Client: The target is a phage portal protein from Paenibacillus, possibly a single domain of it: MISEDIKSGMLARLEELEPGYGRYNEQMPGDAQKPAFLVSLVDSTQQKEINRRYRRSMTFAIQFFPDPGSLTQRADCLRMGERLYSQLECVVSDNILYRGSGMKYEVVDEELQFNISFSIRLIHEQETVPSLMETIEQEGHIR

The starting antibody Fv, with each chain numbered sequentially, is: VH: QVQLQESGAELVRPGASVKLSCKASGYTSTIYIINWVKQRPGQGLEWIGNIVHVNGKTNYNQKFKDKATLTVDKSSNTAYIQLSSPTSEDSAVYYCTRQDFEYFYWGQGTTLTVSA VL: DIQLTQSPALMSASPGEKVTMTCSASSSVVDIYWYQQKPRSSPKPWIYLTSNLASGVPARFSGSGSGTSYSLTISSMEAEDAATYYCQQQYGGTLTFGGGTKLELK

Backbone model:
Amino acid sequence: MISEDIKSGMLARLEELEPGYGRYNEQMPGDAQKPAFLVSLVDSTQQKEINRRYRRSMTFAIQFFPDPGSLTQRADCLRMGERLYSQLECVVSDNILYRGSGMKYEVVDEELQFNISFSIRLIHEQETVPSLMETIEQEGHIR
Amino acid sequence: QVQLQESGAELVRPGASVKLSCKASGYTSTIYIINWVKQRPGQGLEWIGNIVHVNGKTNYNQKFKDKATLTVDKSSNTAYIQLSSPTSEDSAVYYCTRQDFEYFYWGQGTTLTVSA
Amino acid sequence: DIQLTQSPALMSASPGEKVTMTCSASSSVVDIYWYQQKPRSSPKPWIYLTSNLASGVPARFSGSGSGTSYSLTISSMEAEDAATYYCQQQYGGTLTFGGGTKLELK
Repeated sequence: MISEDIKSGMLARLEELEPGYGRYNEQMPGDAQKPAFLVSLVDSTQQKEINRRYRRSMTFAIQFFPDPGSLTQRADCLRMGERLYSQLECVVSDNILYRGSGMKYEVVDEELQFNISFSIRLIHEQETVPSLMETIEQEGHIR
Repeated sequence: QVQLQESGAELVRPGASVKLSCKASGYTSTIYIINWVKQRPGQGLEWIGNIVHVNGKTNYNQKFKDKATLTVDKSSNTAYIQLSSPTSEDSAVYYCTRQDFEYFYWGQGTTLTVSA
Repeated sequence: DIQLTQSPALMSASPGEKVTMTCSASSSVVDIYWYQQKPRSSPKPWIYLTSNLASGVPARFSGSGSGTSYSLTISSMEAEDAATYYCQQQYGGTLTFGGGTKLELK
């Protein structure tokens, strides 16, 4: 899945930024060690373009949970938000580069809520249609 | 401006290992890919493989998997290609190209000559 | 692997002529890149993402195509356009080049 590839690239980038922080994909246990990141897919849309080309846009949320022992948790979140703006412009997975866009963040209840989007172009192979009198199925995905 | 500084021309004996370099400088992107491309005299372009600058992960053309080894030194922004057991078939110009998303920046190439 | 076949391998054109060369893929690709290479020089990015001219490329050049069939067109040949042109695609983190079209001034 392309969304898992992009998420894997983001998690790897977050590990490079803070190797000692927790990193979670979609689910975070209640006793998770903090500080930590949680990465989730928020939204995925696909829009048809000309000639069987498609544009898929995916929005991810990155939540940052600061060290609960820190006396400056809100400042820590604000600082992390600014770091993510610069550090997530590009992520890589399986030697494919993905460009981040549409970034925004807010700090709510001493936690960072960061959003980022990726837009990619896809092409779907056309299925063979031997007869118009038979059932015709249009699938957005074949080999 | 992105600049690629490649190692100079090399003349080597058959079987002597050789290592070519490609140093990227100029505009700094946090993540990019270095591709290596071979061109024999009077022939076309062959993709050898690529390497991700930040983590050293490689992807090879199957044809070159046992011939070429790609590495990177992150601290110097330098990528390397090492050619094992060179033969006359390895005499070529070797290009590095830096890939920033949809853009490819090309070096001037390094001529490798494998003597008889 | 996706194979790219360029046609013709060799062609000539007089100044002012329209030139069209093709790049055919063995299976559908999203986009094609084009490079211009002159003797003793590195390949230069010429057209990216099928139809976008690289910086400094004259407006007489254009690129088009989709699926398995792509082309590079010069609306009016000029002497400096004599070169070898390569197409390239990228799929799954790998690159493939066509065999090239050598364009000579007649």

Consultant: Every structure and binding effect discussed here is computed rather than measured.

Client: What does heavy F101D do?

Consultant: It is predicted to destabilize the complex. The CDR-H3 phenylalanine rests against target C90, Y98 and R99. Aspartate keeps R99 and pairs with target R143, but gives up the rest, while heavy E102 loses its salt bridge to R99 and heavy I31 leaves target V92. Charge seems a poor substitute for the ring's nonpolar surface.

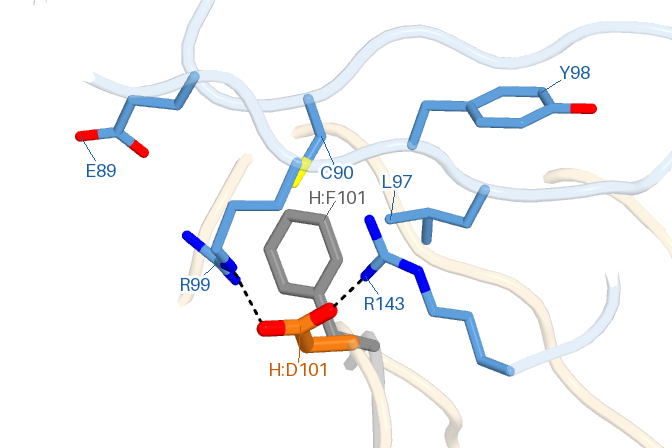
Heavy F101D near target C90, Y98, R99 and R143, with the old side chain gray, the new one orange and target residues blue. Here and below, any dashes link polar atoms that lie close in one sampled model; the text follows the consensus of the predictions, so the two can differ.

Client: And light G93A, in CDR-L3?

Consultant: The ranking is essentially unchanged. Glycine grazes target D94, N95 and I96, and alanine's methyl settles against N95. Small contacts appear elsewhere, without net benefit.

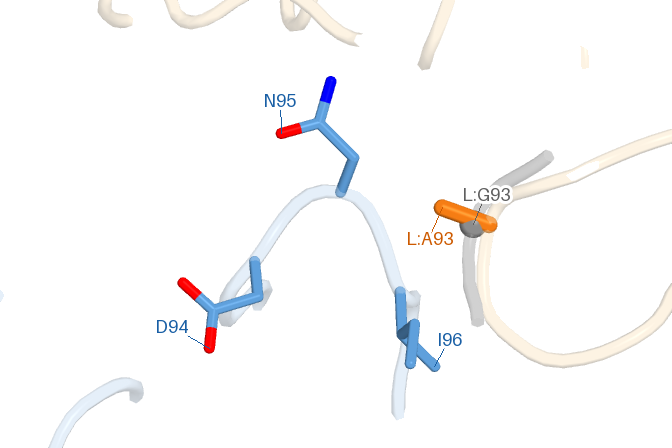
Light G93A beside target D94, N95 and I96.

Client: How does light S28K fare in CDR-L1?

Consultant: It is computed to be neutral. Serine's backbone hydrogen bond to target E125 disappears. Lysine lies against target I123 but brings positive charge near target R52, which may offset that contact.

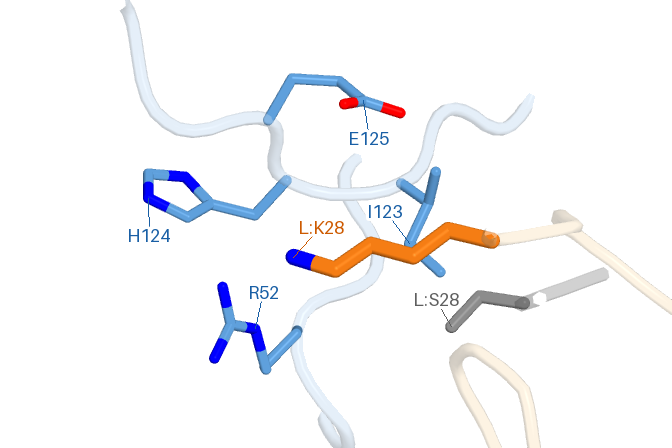
Light S28K with target R52, I123 and E125.

Client: What about the opposite charge, light S28D?

Consultant: This candidate also ranks level with the start. Aspartate trades the E125 bond for a salt bridge to target R52 and contact with I123. Since neither charge matters much, the position is probably exposed enough for water to screen it.

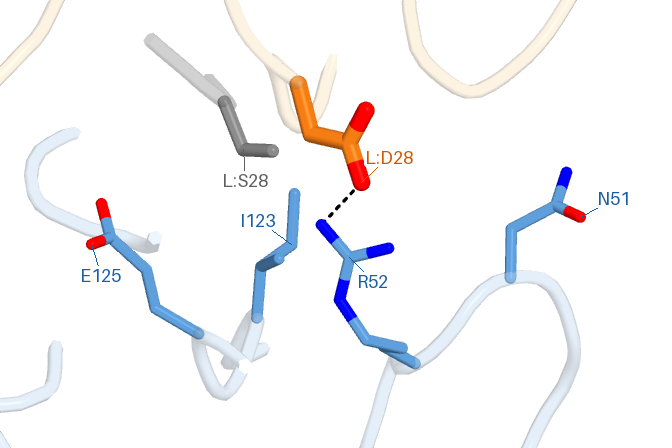
Light S28D with target R52, I123 and E125.

Client: What happens with heavy V52A + V54I, in CDR-H2?

Consultant: The calculation shows no preference. Alanine surrenders valine's close fit against target V92 and N95, and heavy N59 also leaves N95. Isoleucine at 54 brushes target R13 and V92 as well as E16. Compensation is possible, but the effects cannot be separated.

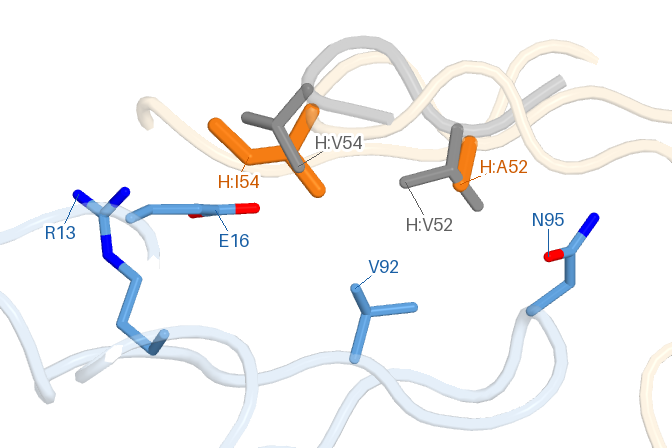
Heavy V52A + V54I near target R13, E16, V92 and N95.

Client: And heavy I33L, in CDR-H1?

Consultant: That replacement is predicted to stabilize the complex, and the candidate becomes the current lead. Both isomers sit against target N95 and L97, so the contacts alone do not explain it. The antibody repositions, perhaps because leucine branches farther from the backbone.

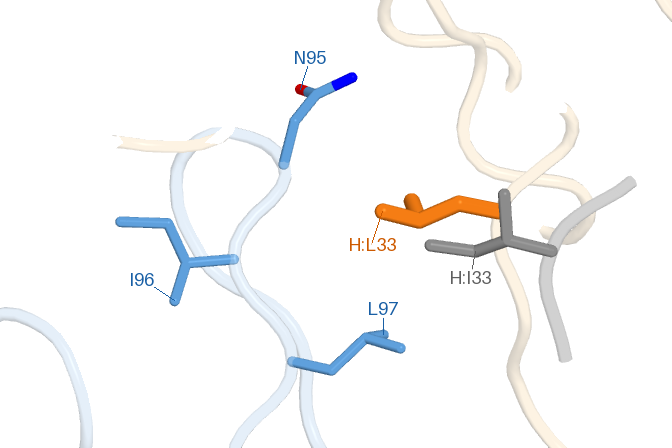
Heavy I33L against target N95, I96 and L97.

Client: What comes of adding heavy Q99H + light G93S?

Consultant: The pair ranks lower than the current lead. Histidine in CDR-H3 turns a glancing contact with target L97 into a close one, and serine does likewise at target N95. However, the binding orientation changes and heavy E102 loses its salt bridge with target R99. That may be the cost, though neither replacement can be singled out.

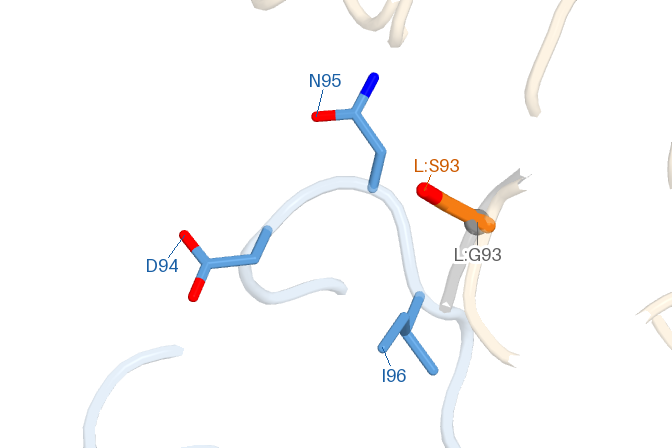
Light G93S beside target D94, N95 and I96.

Client: How about heavy L33I + H53N?

Consultant: The predicted effect is negligible, so leucine stays. Isoleucine still meets target N95 and L97, and neither residue at heavy 53 holds the target consistently. The antibody resettles, gaining contacts at target R53 and L122 and losing others at N51 and V91. Either H53N compensates, or leucine's advantage is less secure than it seemed.

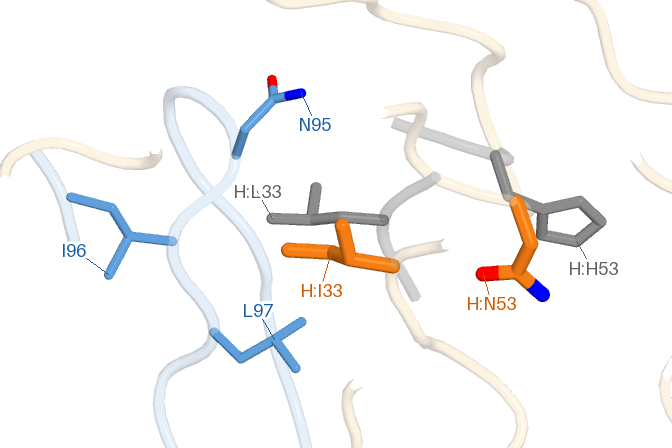
Heavy L33I + H53N, with target N95, I96 and L97.

Client: And heavy K57Q + light Y91H?

Consultant: Together they are neither favored nor disfavored. Heavy 57 bonds to target N95 through the backbone, which glutamine preserves. In CDR-L3, tyrosine lies along target I136, Q138 and R143 and hydrogen-bonds to the E137 backbone, whereas histidine makes no lasting contact. This suggests the target's tail contributes little.

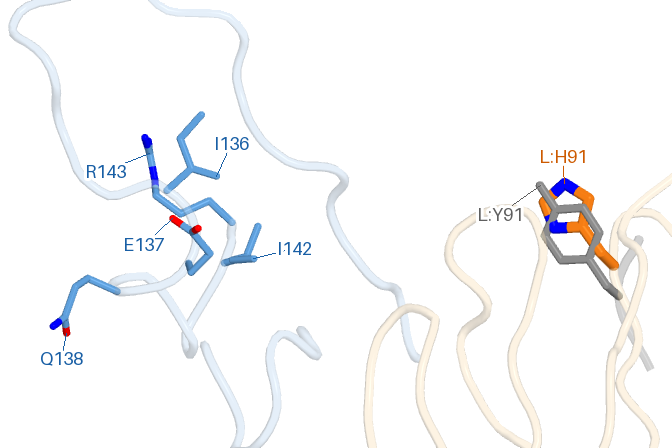
Light Y91H near target I136, E137, Q138 and R143.

Client: What does light V30L do in CDR-L1?

Consultant: It is predicted to boost binding, and joins heavy I33L in the current lead. Leucine keeps valine's backbone hydrogen bond to target R53 and its contacts with R121 and I123. The Fv adjusts, and light V29 gains a backbone bond to R53. The longer side chain may seat the loop better against isoleucine and arginine's nonpolar stem.

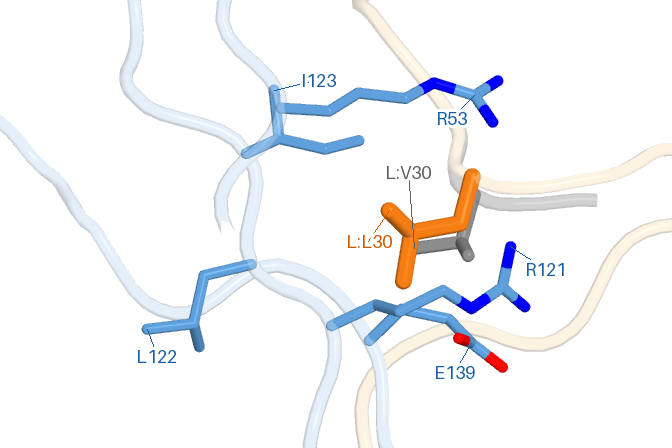
Light V30L among target R53, R121 and I123.

Client: What about heavy T30D, in CDR-H1?

Consultant: It ranks alongside the current lead and is not kept. Threonine only skims target R13 and S86, while aspartate forms a salt bridge with that helix arginine as the antibody moves. The cost of stripping water from the charges may cancel their attraction.

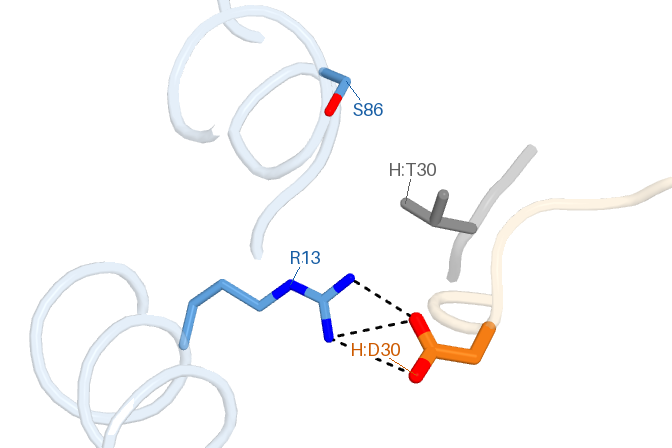
Heavy T30D near target R13 and S86.

Client: And light G93F?

Consultant: The calculation strongly disfavors it. Glycine sits just within reach of target N95 and I96, but with phenylalanine no reliable binding arrangement emerges. As alanine is tolerated, crowding by the ring is a plausible cause.

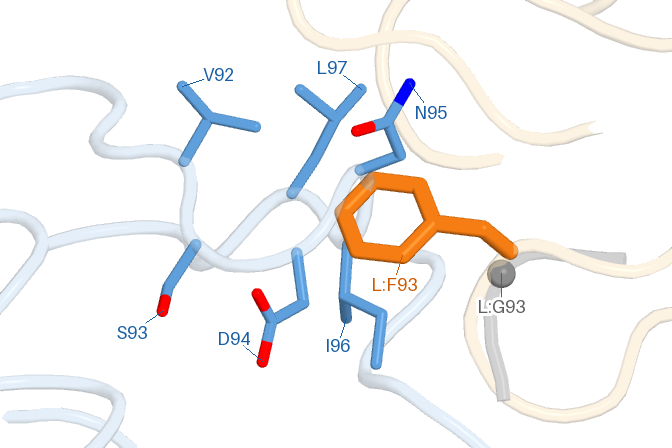
Light G93F laid onto the current lead's pose, near target D94, N95 and I96.

Client: How does heavy L33Q + light L30N compare?

Consultant: It ranks far lower, and the new contacts are too uncertain to describe. Polar amides replace the heavy leucine against target N95 and L97 and the light leucine against R121 and I123. Lost hydrophobic contact is a likely reason, but either replacement or both could be responsible.

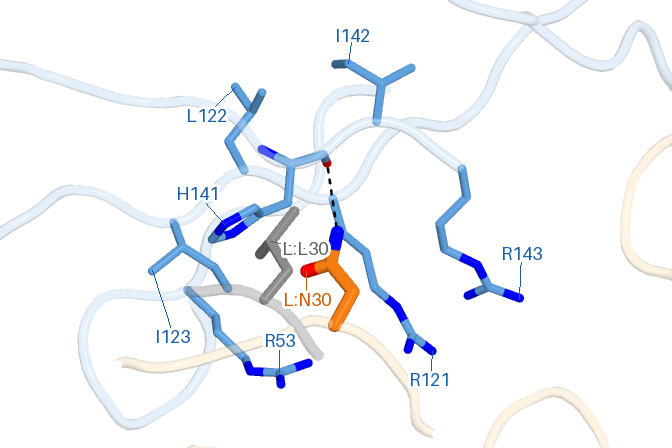
Light L30N with target R53, R121 and I123.

Client: What about heavy T30D + D100W?

Consultant: The combination is computed to be favorable, and both enter the current lead. Heavy D30 again pairs with target R13, and the Fv reorients. In CDR-H3, D100 has no persistent contact, while tryptophan lightly touches target C90, L97 and R99. Since T30D alone is neutral, D100W appears to make the difference, by itself or with D30. Such faint contacts explain little, and removing the charge may matter too.

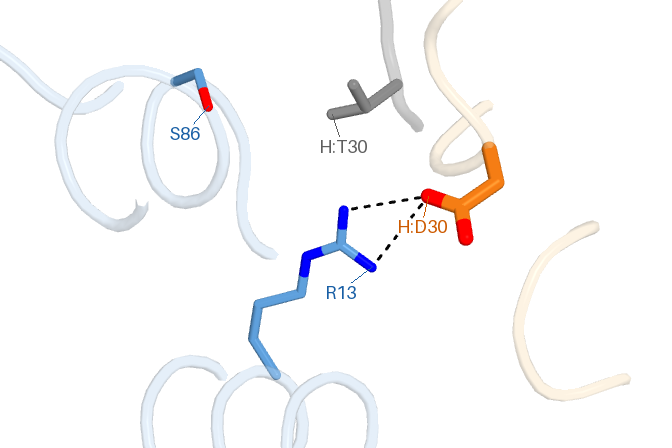
Heavy T30D with target R13 and S86.

Client: And heavy N59V, in CDR-H2?

Consultant: No real change is predicted, so asparagine remains. Both side chains lean on target N95, suggesting that this contact does not need an amide.

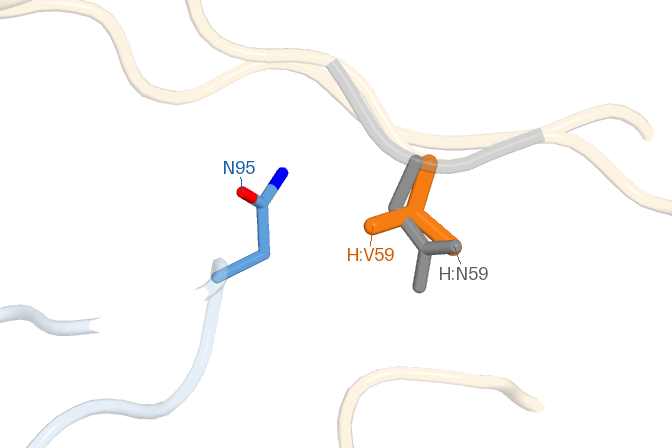
Heavy N59V next to target N95.

Client: What does heavy W100F do?

Consultant: It ties with the current lead, which keeps tryptophan. Phenylalanine exchanges the light touches on target C90, L97 and R99 for firmer contact with C90 alone. Either aromatic seems to serve.

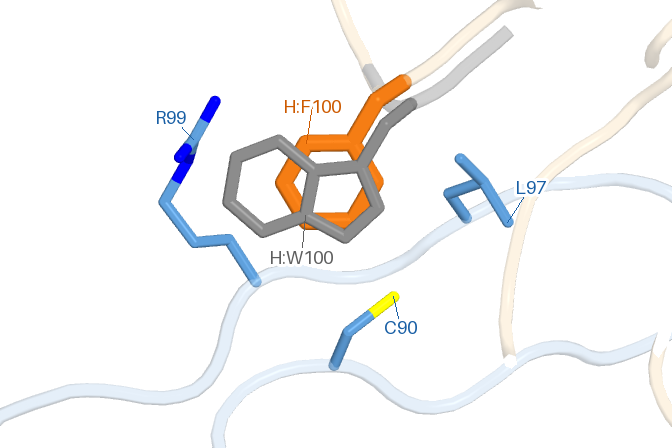
Heavy W100F near target C90, L97 and R99.

Client: And light G93N?

Consultant: This replacement is computed to be neutral, and glycine stays. Asparagine goes beyond glycine's marginal contact, nestling against target N95 and hydrogen-bonding to the D94 backbone. It apparently fits where phenylalanine does not, but brings no net gain.

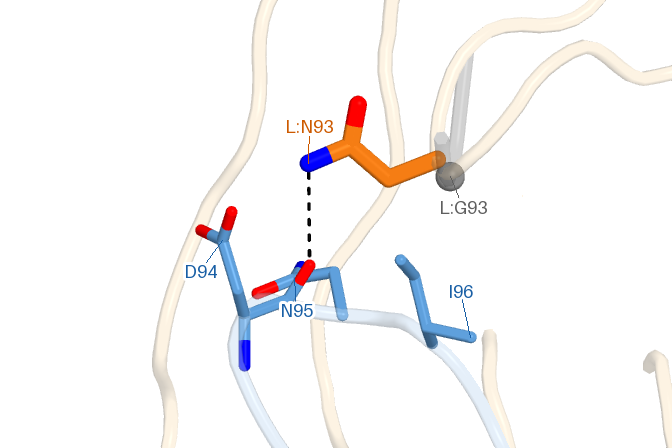
Light G93N beside target D94, N95 and I96.

Client: Which design is best overall?

Consultant: The one with heavy T30D + I33L + D100W and light V30L, which ranks far higher than the start and has a confidently predicted interface: VH: QVQLQESGAELVRPGASVKLSCKASGYTSDIYLINWVKQRPGQGLEWIGNIVHVNGKTNYNQKFKDKATLTVDKSSNTAYIQLSSPTSEDSAVYYCTRQWFEYFYWGQGTTLTVSA VL: DIQLTQSPALMSASPGEKVTMTCSASSSVLDIYWYQQKPRSSPKPWIYLTSNLASGVPARFSGSGSGTSYSLTISSMEAEDAATYYCQQQYGGTLTFGGGTKLELK

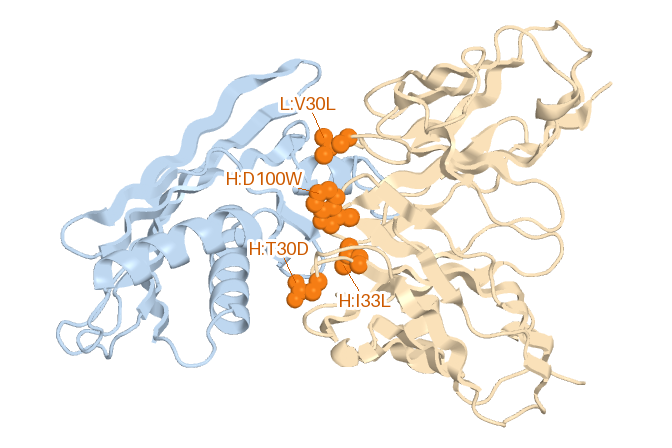
The final complex, with the target pale blue, the binder pale orange and side chains that differ from the start as orange spheres.

Client: So what does this target want from a binder?

Consultant: The predictions favor nonpolar cover on two areas of its strands. On one, heavy F101 spans target C90, L97, Y98 and R99, with heavy I31 against C90 and V92, heavy L33 against N95 and L97, and an aromatic nearby at heavy 100. On the other, light L30 covers target R121 and I123, leucine being preferred to valine.

Polar contacts frame these areas in the model. Heavy E102 pairs with target R99, and light D31 with target R121. Heavy N50 and the heavy K57 backbone hydrogen-bond to target N95, while the backbones of light V29 and L30 hold target R53. Extra salt bridges, from light 28 or heavy 30, bring no predicted gain alone.

The calculations argue against aspartate at heavy 101, polar amides at heavy 33 and light 30 together, and the heavy Q99H + light G93S pair. At light 93, they allow glycine, alanine or asparagine but strongly disfavor a bulky phenylalanine.